# Substitutions in a minibinder against sirohydrochlorin cobaltochelatase

The starting design is a helical minibinder of 67 residues, and its modelled position on the target is uncertain. The target is sirohydrochlorin cobaltochelatase from Planctomycetota, possibly a single domain of it.

Target sequence: MQSLPTGGESTAVLLIAHGSRRPEANADLLQIAEGLRVAGHAGPIACGYLELAEPDIPTAARSCLVPGINRLLMLPYFLSAGVHVSADLEEFRQQLSEEFPQVEFVLCPHLGLHPLMIQIVQDRLSEGLARV

Starting design: SMAEEAREYGRRYEEVVEKLGYDPDLYDRVMWKKEKVESGAQNAKYKLRVLKRLVREAEEKLREAEQ

In silico complex, binder last:
Amino acid sequence: MQSLPTGGESTAVLLIAHGSRRPEANADLLQIAEGLRVAGHAGPIACGYLELAEPDIPTAARSCLVPGINRLLMLPYFLSAGVHVSADLEEFRQQLSEEFPQVEFVLCPHLGLHPLMIQIVQDRLSEGLARV
Amino acid sequence: SMAEEAREYGRRYEEVVEKLGYDPDLYDRVMWKKEKVESGAQNAKYKLRVLKRLVREAEEKLREAEQ
Repeated sequence: MQSLPTGGESTAVLLIAHGSRRPEANADLLQIAEGLRVAGHAGPIACGYLELAEPDIPTAARSCLVPGINRLLMLPYFLSAGVHVSADLEEFRQQLSEEFPQVEFVLCPHLGLHPLMIQIVQDRLSEGLARV
Repeated sequence: SMAEEAREYGRRYEEVVEKLGYDPDLYDRVMWKKEKVESGAQNAKYKLRVLKRLVREAEEKLREAEQ
């Protein structure tokens, strides 16, 4: 089943990672963004970081709020999110909503414990066994 | 100023490191924010707030370890 944004190109996506001083760690998020484009997301996709890397979250959000966008989905690319990180992300959502009152900002659940994650873990364990 | 506050909190964190020991990940996070606030980077107000929180939490751990 194809996944389509509500209103076609009118929905932007902001992928969020913690950020790292190592550029290769930050590059993973860019590959996820490209994967979403290949999977058929038609609107803008930006990547933003909490710390240690550029751009930060508000800068990344603004970069994808071009004319015609009426929704921004914020997706935390985290395996786990502590209380402070979750609060900071919600605060960013609220402040962006005040800055762009015509845009609906949605903070999506982080990746966390998703049913498909079990299959990913199994695949990684199998890869490890194959190296033995 | 925010820059002065960042310098003060950086100094407070260095005292925690001296007494409680070095955590390389936390150190990087603290010093990165200090440097960004000192340089007037975008969103310096948020960076300063998080910097203060990290240092205060580290100081609380130091107080607990000393008691």

All structures and binding outcomes here are computed, and none is measured in the lab. Every substitution is made in the binder, on the best design so far, and judged against that design.

## Design 1: D28E

Does D28E, in helix 2, make the binder hold the target more poorly? No, predicted binding is comparable. The side chain grows longer and keeps its charge, but the binder's placement stays uncertain. The starting design is retained.

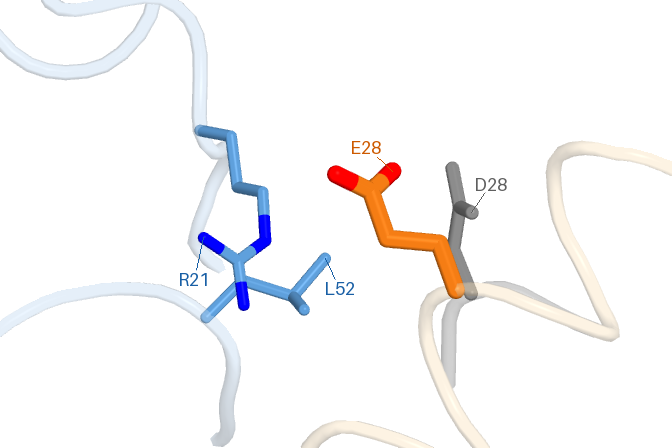
D28E near the target's R21 and L52, with the old side chain gray, the new one orange and target residues blue. Throughout, dashed lines are the polar contacts of just the one model drawn; the text follows the consensus of the predictions, so the two can differ.

## Design 2: R29E

Does R29E, also in helix 2, improve or spoil binding? It is predicted to spoil it. The charge flips from positive to negative, but neither version docks reliably, so contacts offer no explanation. R29 stays.

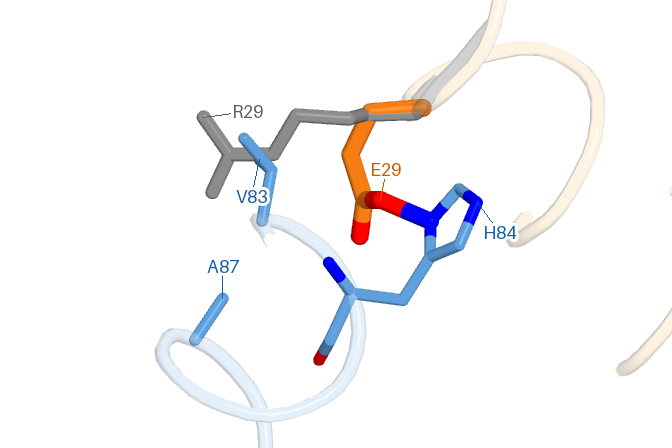
R29E near the target's V83, H84 and A87, with the old binder laid onto the new pose.

## Design 3: R53K

Is the R53K variant, altered in helix 3, a stronger binder? No, it is computed to be weaker, although lysine keeps the positive charge. Without a dependable pose on either side, the cause is unclear. R53 stays.

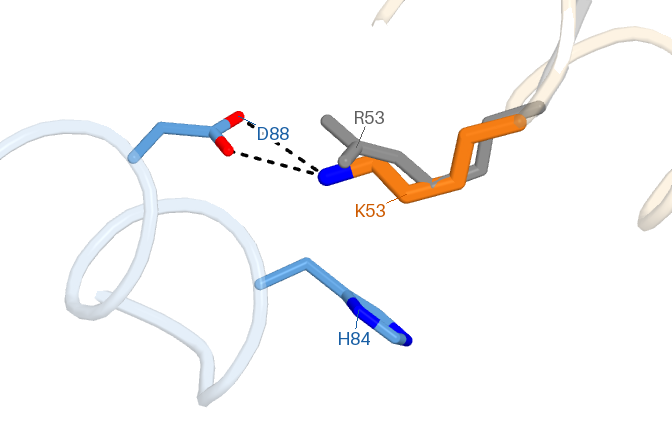
R53K beside the target's H84 and D88.

## Design 4: R53W

Does R53W make the binder less sticky? Yes, in the prediction it does. A bulky, uncharged ring replaces arginine, and again there are no trustworthy contacts to compare. The starting design remains the best so far.

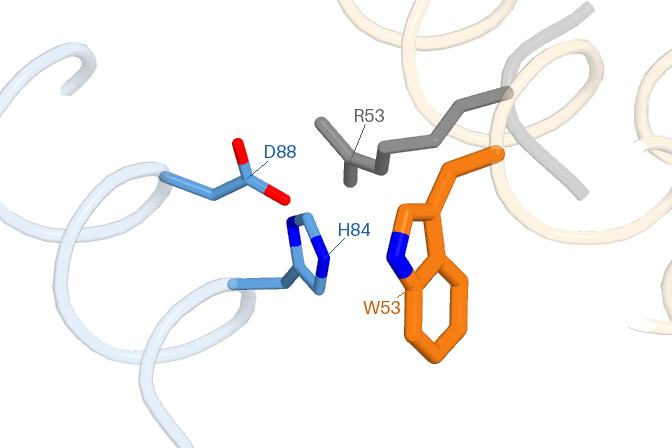
R53W beside the target's H84 and D88.

## Design 5: K33Q

Is binding poorer with K33Q, in helix 2? No, it is predicted to be stronger. The binder now settles into a definite pose, with Q33 just brushing the target's E51. So light a contact does not explain the gain by itself. K33Q is carried forward.

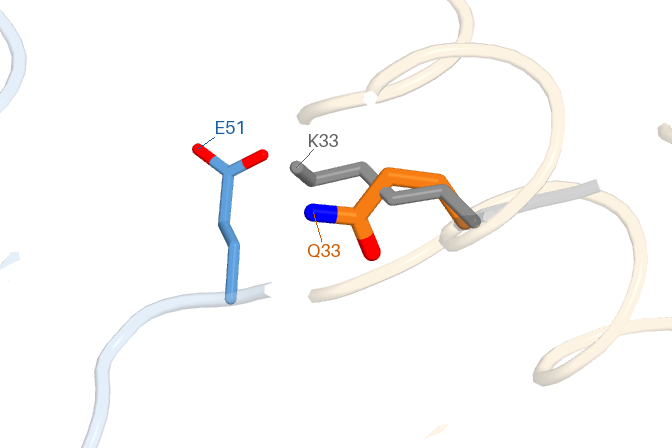
K33Q beside the target's E51.

## Design 6: N43F and E57Q

Do N43F and E57Q together help or hurt? The pair is expected to hurt. Beforehand, the binder's loop residue N43 rests against the target's P58, and its E57, in helix 3, grazes the target's H84. Afterward the pose is uncertain. Neither substitution can be blamed alone, and both are dropped.

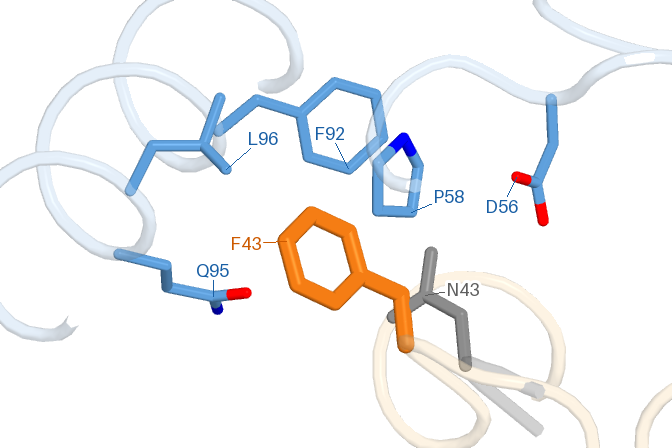
N43F with the target's D56, P58, F92, Q95 and L96.

## Design 7: K45L

Does K45L, in helix 3, give a stronger binder? No, a weaker one is predicted, and the pose becomes unreliable. K45 has no consistent contact with the target at this stage, so the interface does not account for the loss. K45 stays.

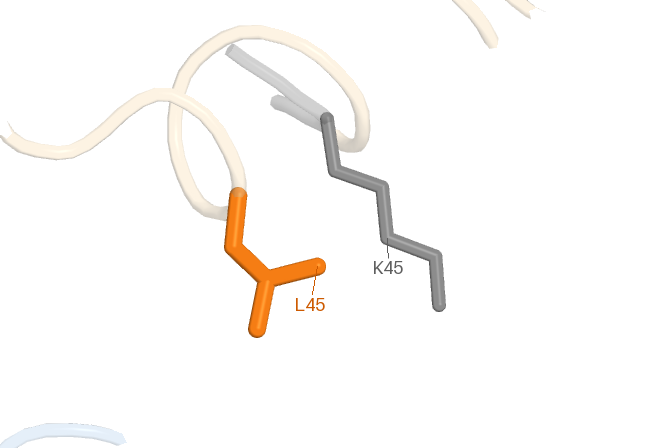
K45L, with no target residue close enough to be drawn.

## Design 8: N43H and Y46M

With N43H and Y46M, does the binder lose some grip? Yes, the modelled grip weakens. N43 lies against the target's P58, while Y46, in helix 3, hydrogen-bonds to the target's D88 and presses against D88 and F92. The variant has no settled placement. Losing the aromatic ring may matter, but the substitutions are not tested separately. Both are dropped.

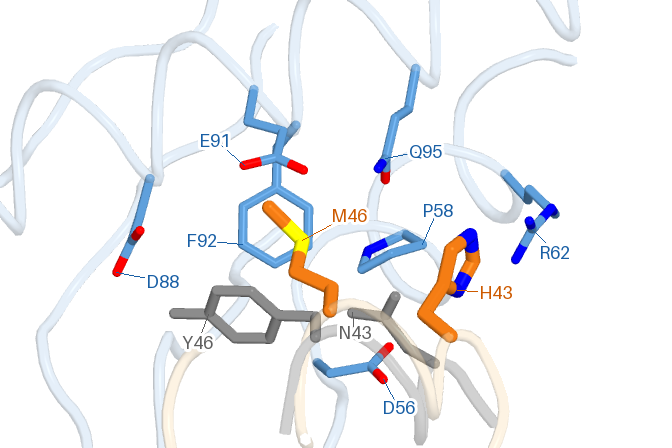
Y46M and N43H with the target's D56, P58, R62, D88, E91, F92 and Q95.

## Design 9: K36H

Does K36H, in helix 2, bind more poorly than the best design so far? Yes, that is the prediction. K36 forms a salt bridge with the target's E54, whereas the variant docks uncertainly. Histidine, shorter and mostly neutral, probably cannot replace that charge pair. K36 stays.

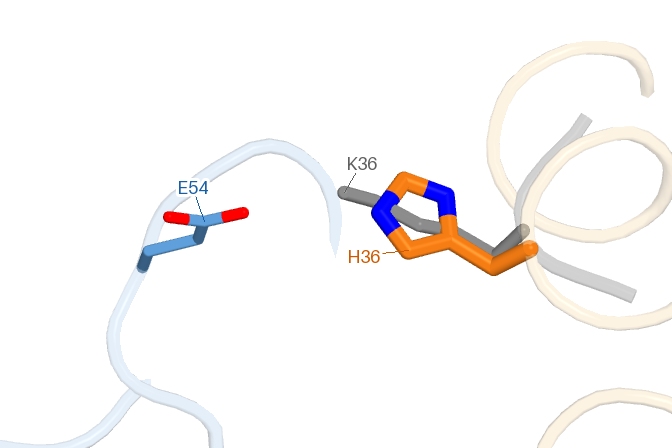
K36H beside the target's E54.

## Design 10: R49I

Does R49I, in helix 3, improve or spoil binding? It greatly improves predicted binding. R49 forms salt bridges with the target's D88 and E91, while I49 nestles against both and also against F92.

The interface shifts too. The binder's N43 gains hydrogen bonds to the target's D56 and T59. Its W32 leaves the target's A53 and E54, and its Y46 gives up the hydrogen bond to D88. A compact hydrophobic side chain beside F92 may seat the helix better than a long charged one, even at the cost of salt bridges. R49I is carried forward.

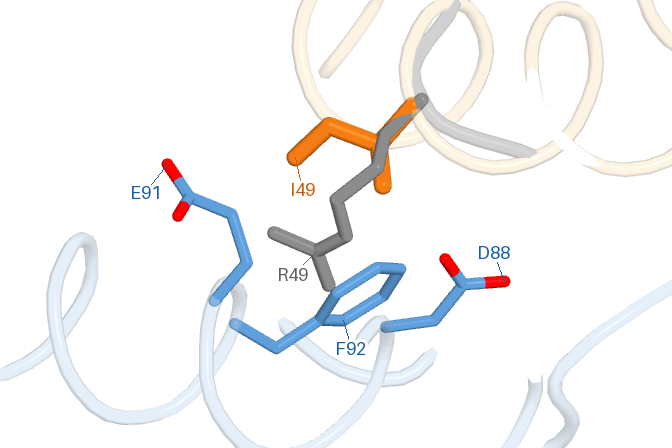
R49I with the target's D88, E91 and F92, the old binder laid onto the new pose.

## Design 11: D28S

Is the D28S variant a stronger binder? No, it is modelled as weaker. D28 now makes a salt bridge with the target's R21, which serine only skims. Negative charge seems useful here, consistent with glutamate making little difference earlier. D28 stays.

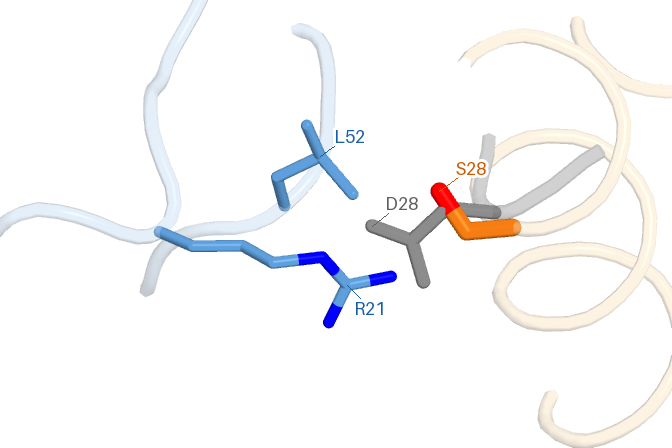
D28S beside the target's R21 and L52.

## Design 12: R29Y and Y46I

Do R29Y and Y46I make the binder less sticky? Yes, much less, by prediction. R29 pairs with the target's E51, and Y46 sits against a largely hydrophobic target patch of P58, F92, Q95 and L96. The variant cannot be placed reliably. Losing either the salt bridge or the ring could be responsible, and both substitutions are dropped.

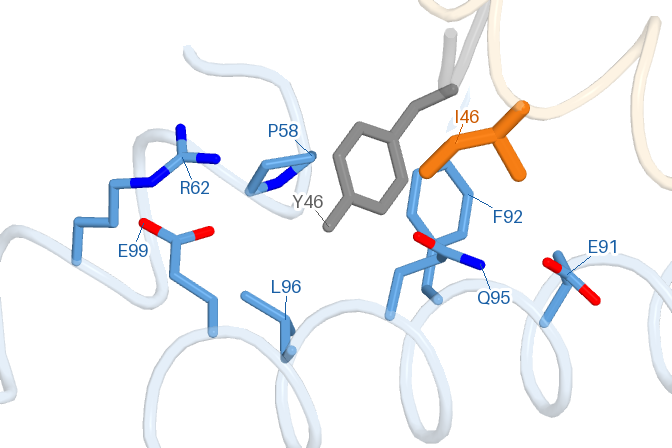
Y46I with the target's P58, R62, E91, F92, Q95, L96 and E99.

## Design 13: R53E

Is binding poorer with R53E? Yes, it is computed to be far poorer. R53 forms salt bridges with the target's E51 and D88 and lies along H84 and V85. With glutamate the pose is in doubt, plausibly because those acidic neighbours repel it. R53 stays.

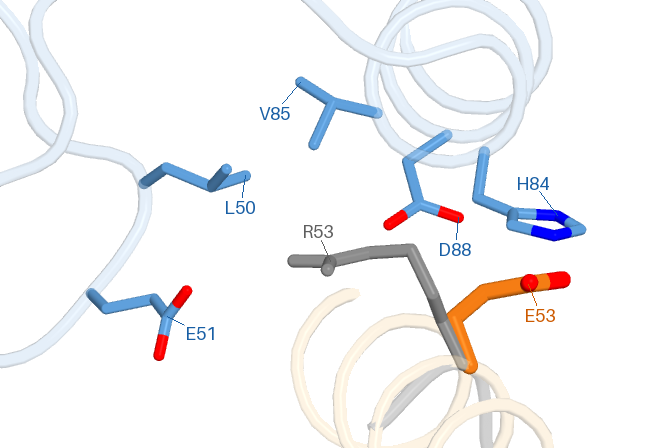
R53E with the target's L50, E51, H84, V85 and D88, the variant laid onto the earlier design's pose.

## Design 14: R29N and E57N

Do R29N and E57N help or hurt? Together they hurt predicted binding. N29 hydrogen-bonds to the target's E51 and touches L52, but the salt bridge is gone, and the binder's W32 loses contact with E51. N57 meets the target's H84 just as E57 does. The lost charge pair is a plausible cause, though it is not isolated. Both substitutions are dropped.

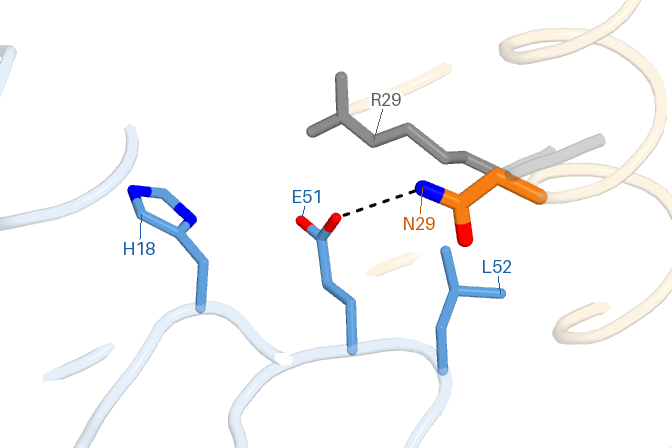
R29N with the target's H18, E51 and L52.

## Design 15: Y46F and L54H

Do Y46F and L54H, both in helix 3, give a stronger binder? Yes, stronger binding is predicted. F46 covers the same target patch as tyrosine, while H54 hydrogen-bonds to the target's E51, which leucine hardly reaches.

The binder's Q33 also gains a hydrogen bond to E51, and its R29 gains one to the backbone of the target's G19. Its R53 loses the salt bridge to E51. A fuller polar network around E51 may explain the gain, but neither substitution earns the credit alone. Both are carried forward.

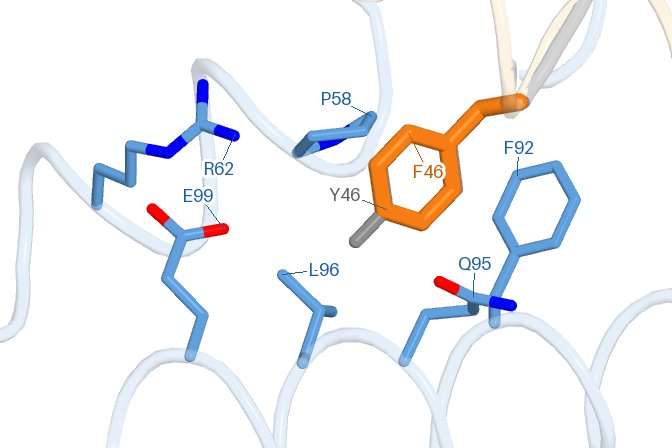
Y46F with the target's P58, R62, F92, Q95, L96 and E99.

## Design 16: F46L

Does F46L loosen the binder's hold? Yes, the expected hold is far weaker. Leucine still meets the target's P58, F92 and Q95 but misses L96. The binder's K45 also loses its hydrogen bond to Q95, its I49 leaves F92, and its V50 leaves E51. The patch appears to need a broad aromatic ring, which also fits the earlier paired designs with methionine and isoleucine. F46 stays.

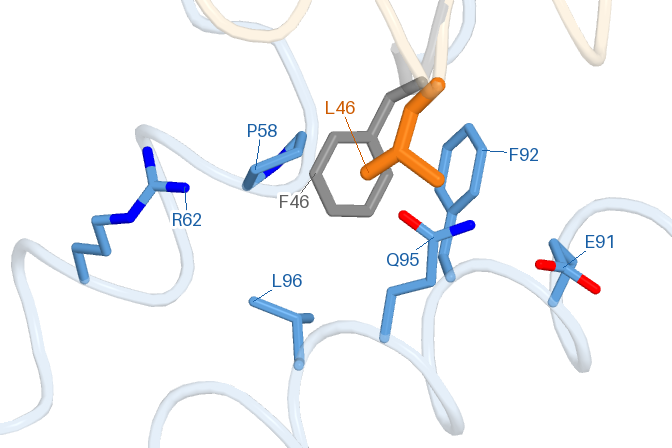
F46L with the target's P58, R62, E91, F92, Q95 and L96.

## Design 17: R53H

Does R53H bind more poorly? No, predicted binding is about the same. Histidine keeps contact with the target's H84 and D88, adds A87, and replaces the salt bridge to D88 with a hydrogen bond. Since lysine fares worse in the starting design, a well-placed hydrogen-bond donor may count for more than charge alone. R53 is retained.

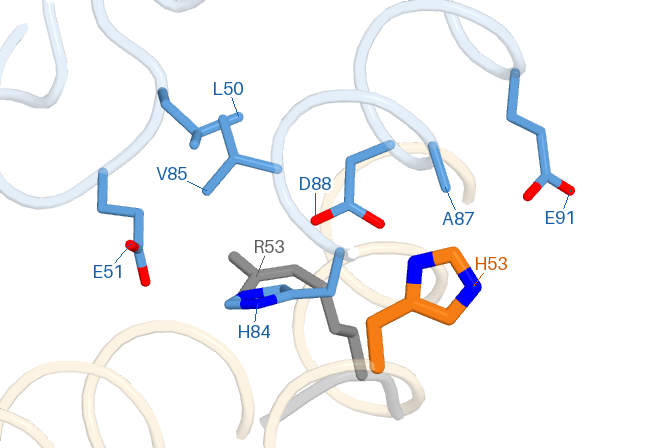
R53H with the target's L50, E51, H84, V85, A87, D88 and E91.

## What the target wants

The best overall is design 15, which carries K33Q, Y46F, R49I and L54H. It is predicted to bind far better than the starting design, and its modelled interface is well defined.

Final design: SMAEEAREYGRRYEEVVEKLGYDPDLYDRVMWQKEKVESGAQNAKFKLIVLKRHVREAEEKLREAEQ

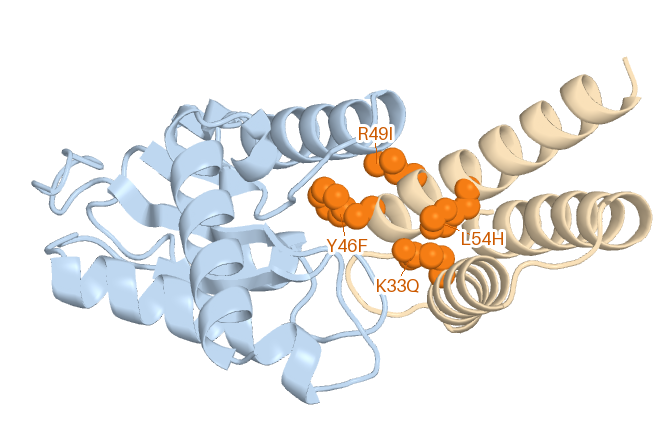
The whole final complex, with the target pale blue, the binder pale orange and side chains that differ from the start as orange spheres.

The predictions favor a hydrophobic centre on the binder's helix 3. An aromatic ring at position 46 covers the target's P58, F92, Q95 and L96, with I49 and V50 also against F92.

Around that centre they favor matched polar partners. The binder's R29, Q33 and H54 engage the target's E51, with W32 alongside. An acidic residue at binder position 28 pairs with the target's R21, and arginine or histidine at position 53 engages D88. The binder's N43 hydrogen-bonds to the target's D56, T59 and R62, while its K47 pairs with D56 and its K45 reaches Q95. Some of this rests only on modelled contacts or paired substitutions.

The predictions disfavor leucine at position 46 and glutamate at 53 most sharply among single substitutions, and isoleucine does far better than arginine at 49. They also argue against serine at 28, glutamate at 29, histidine at 36, leucine at 45, and lysine or tryptophan at 53, although most of these are tested only in early designs.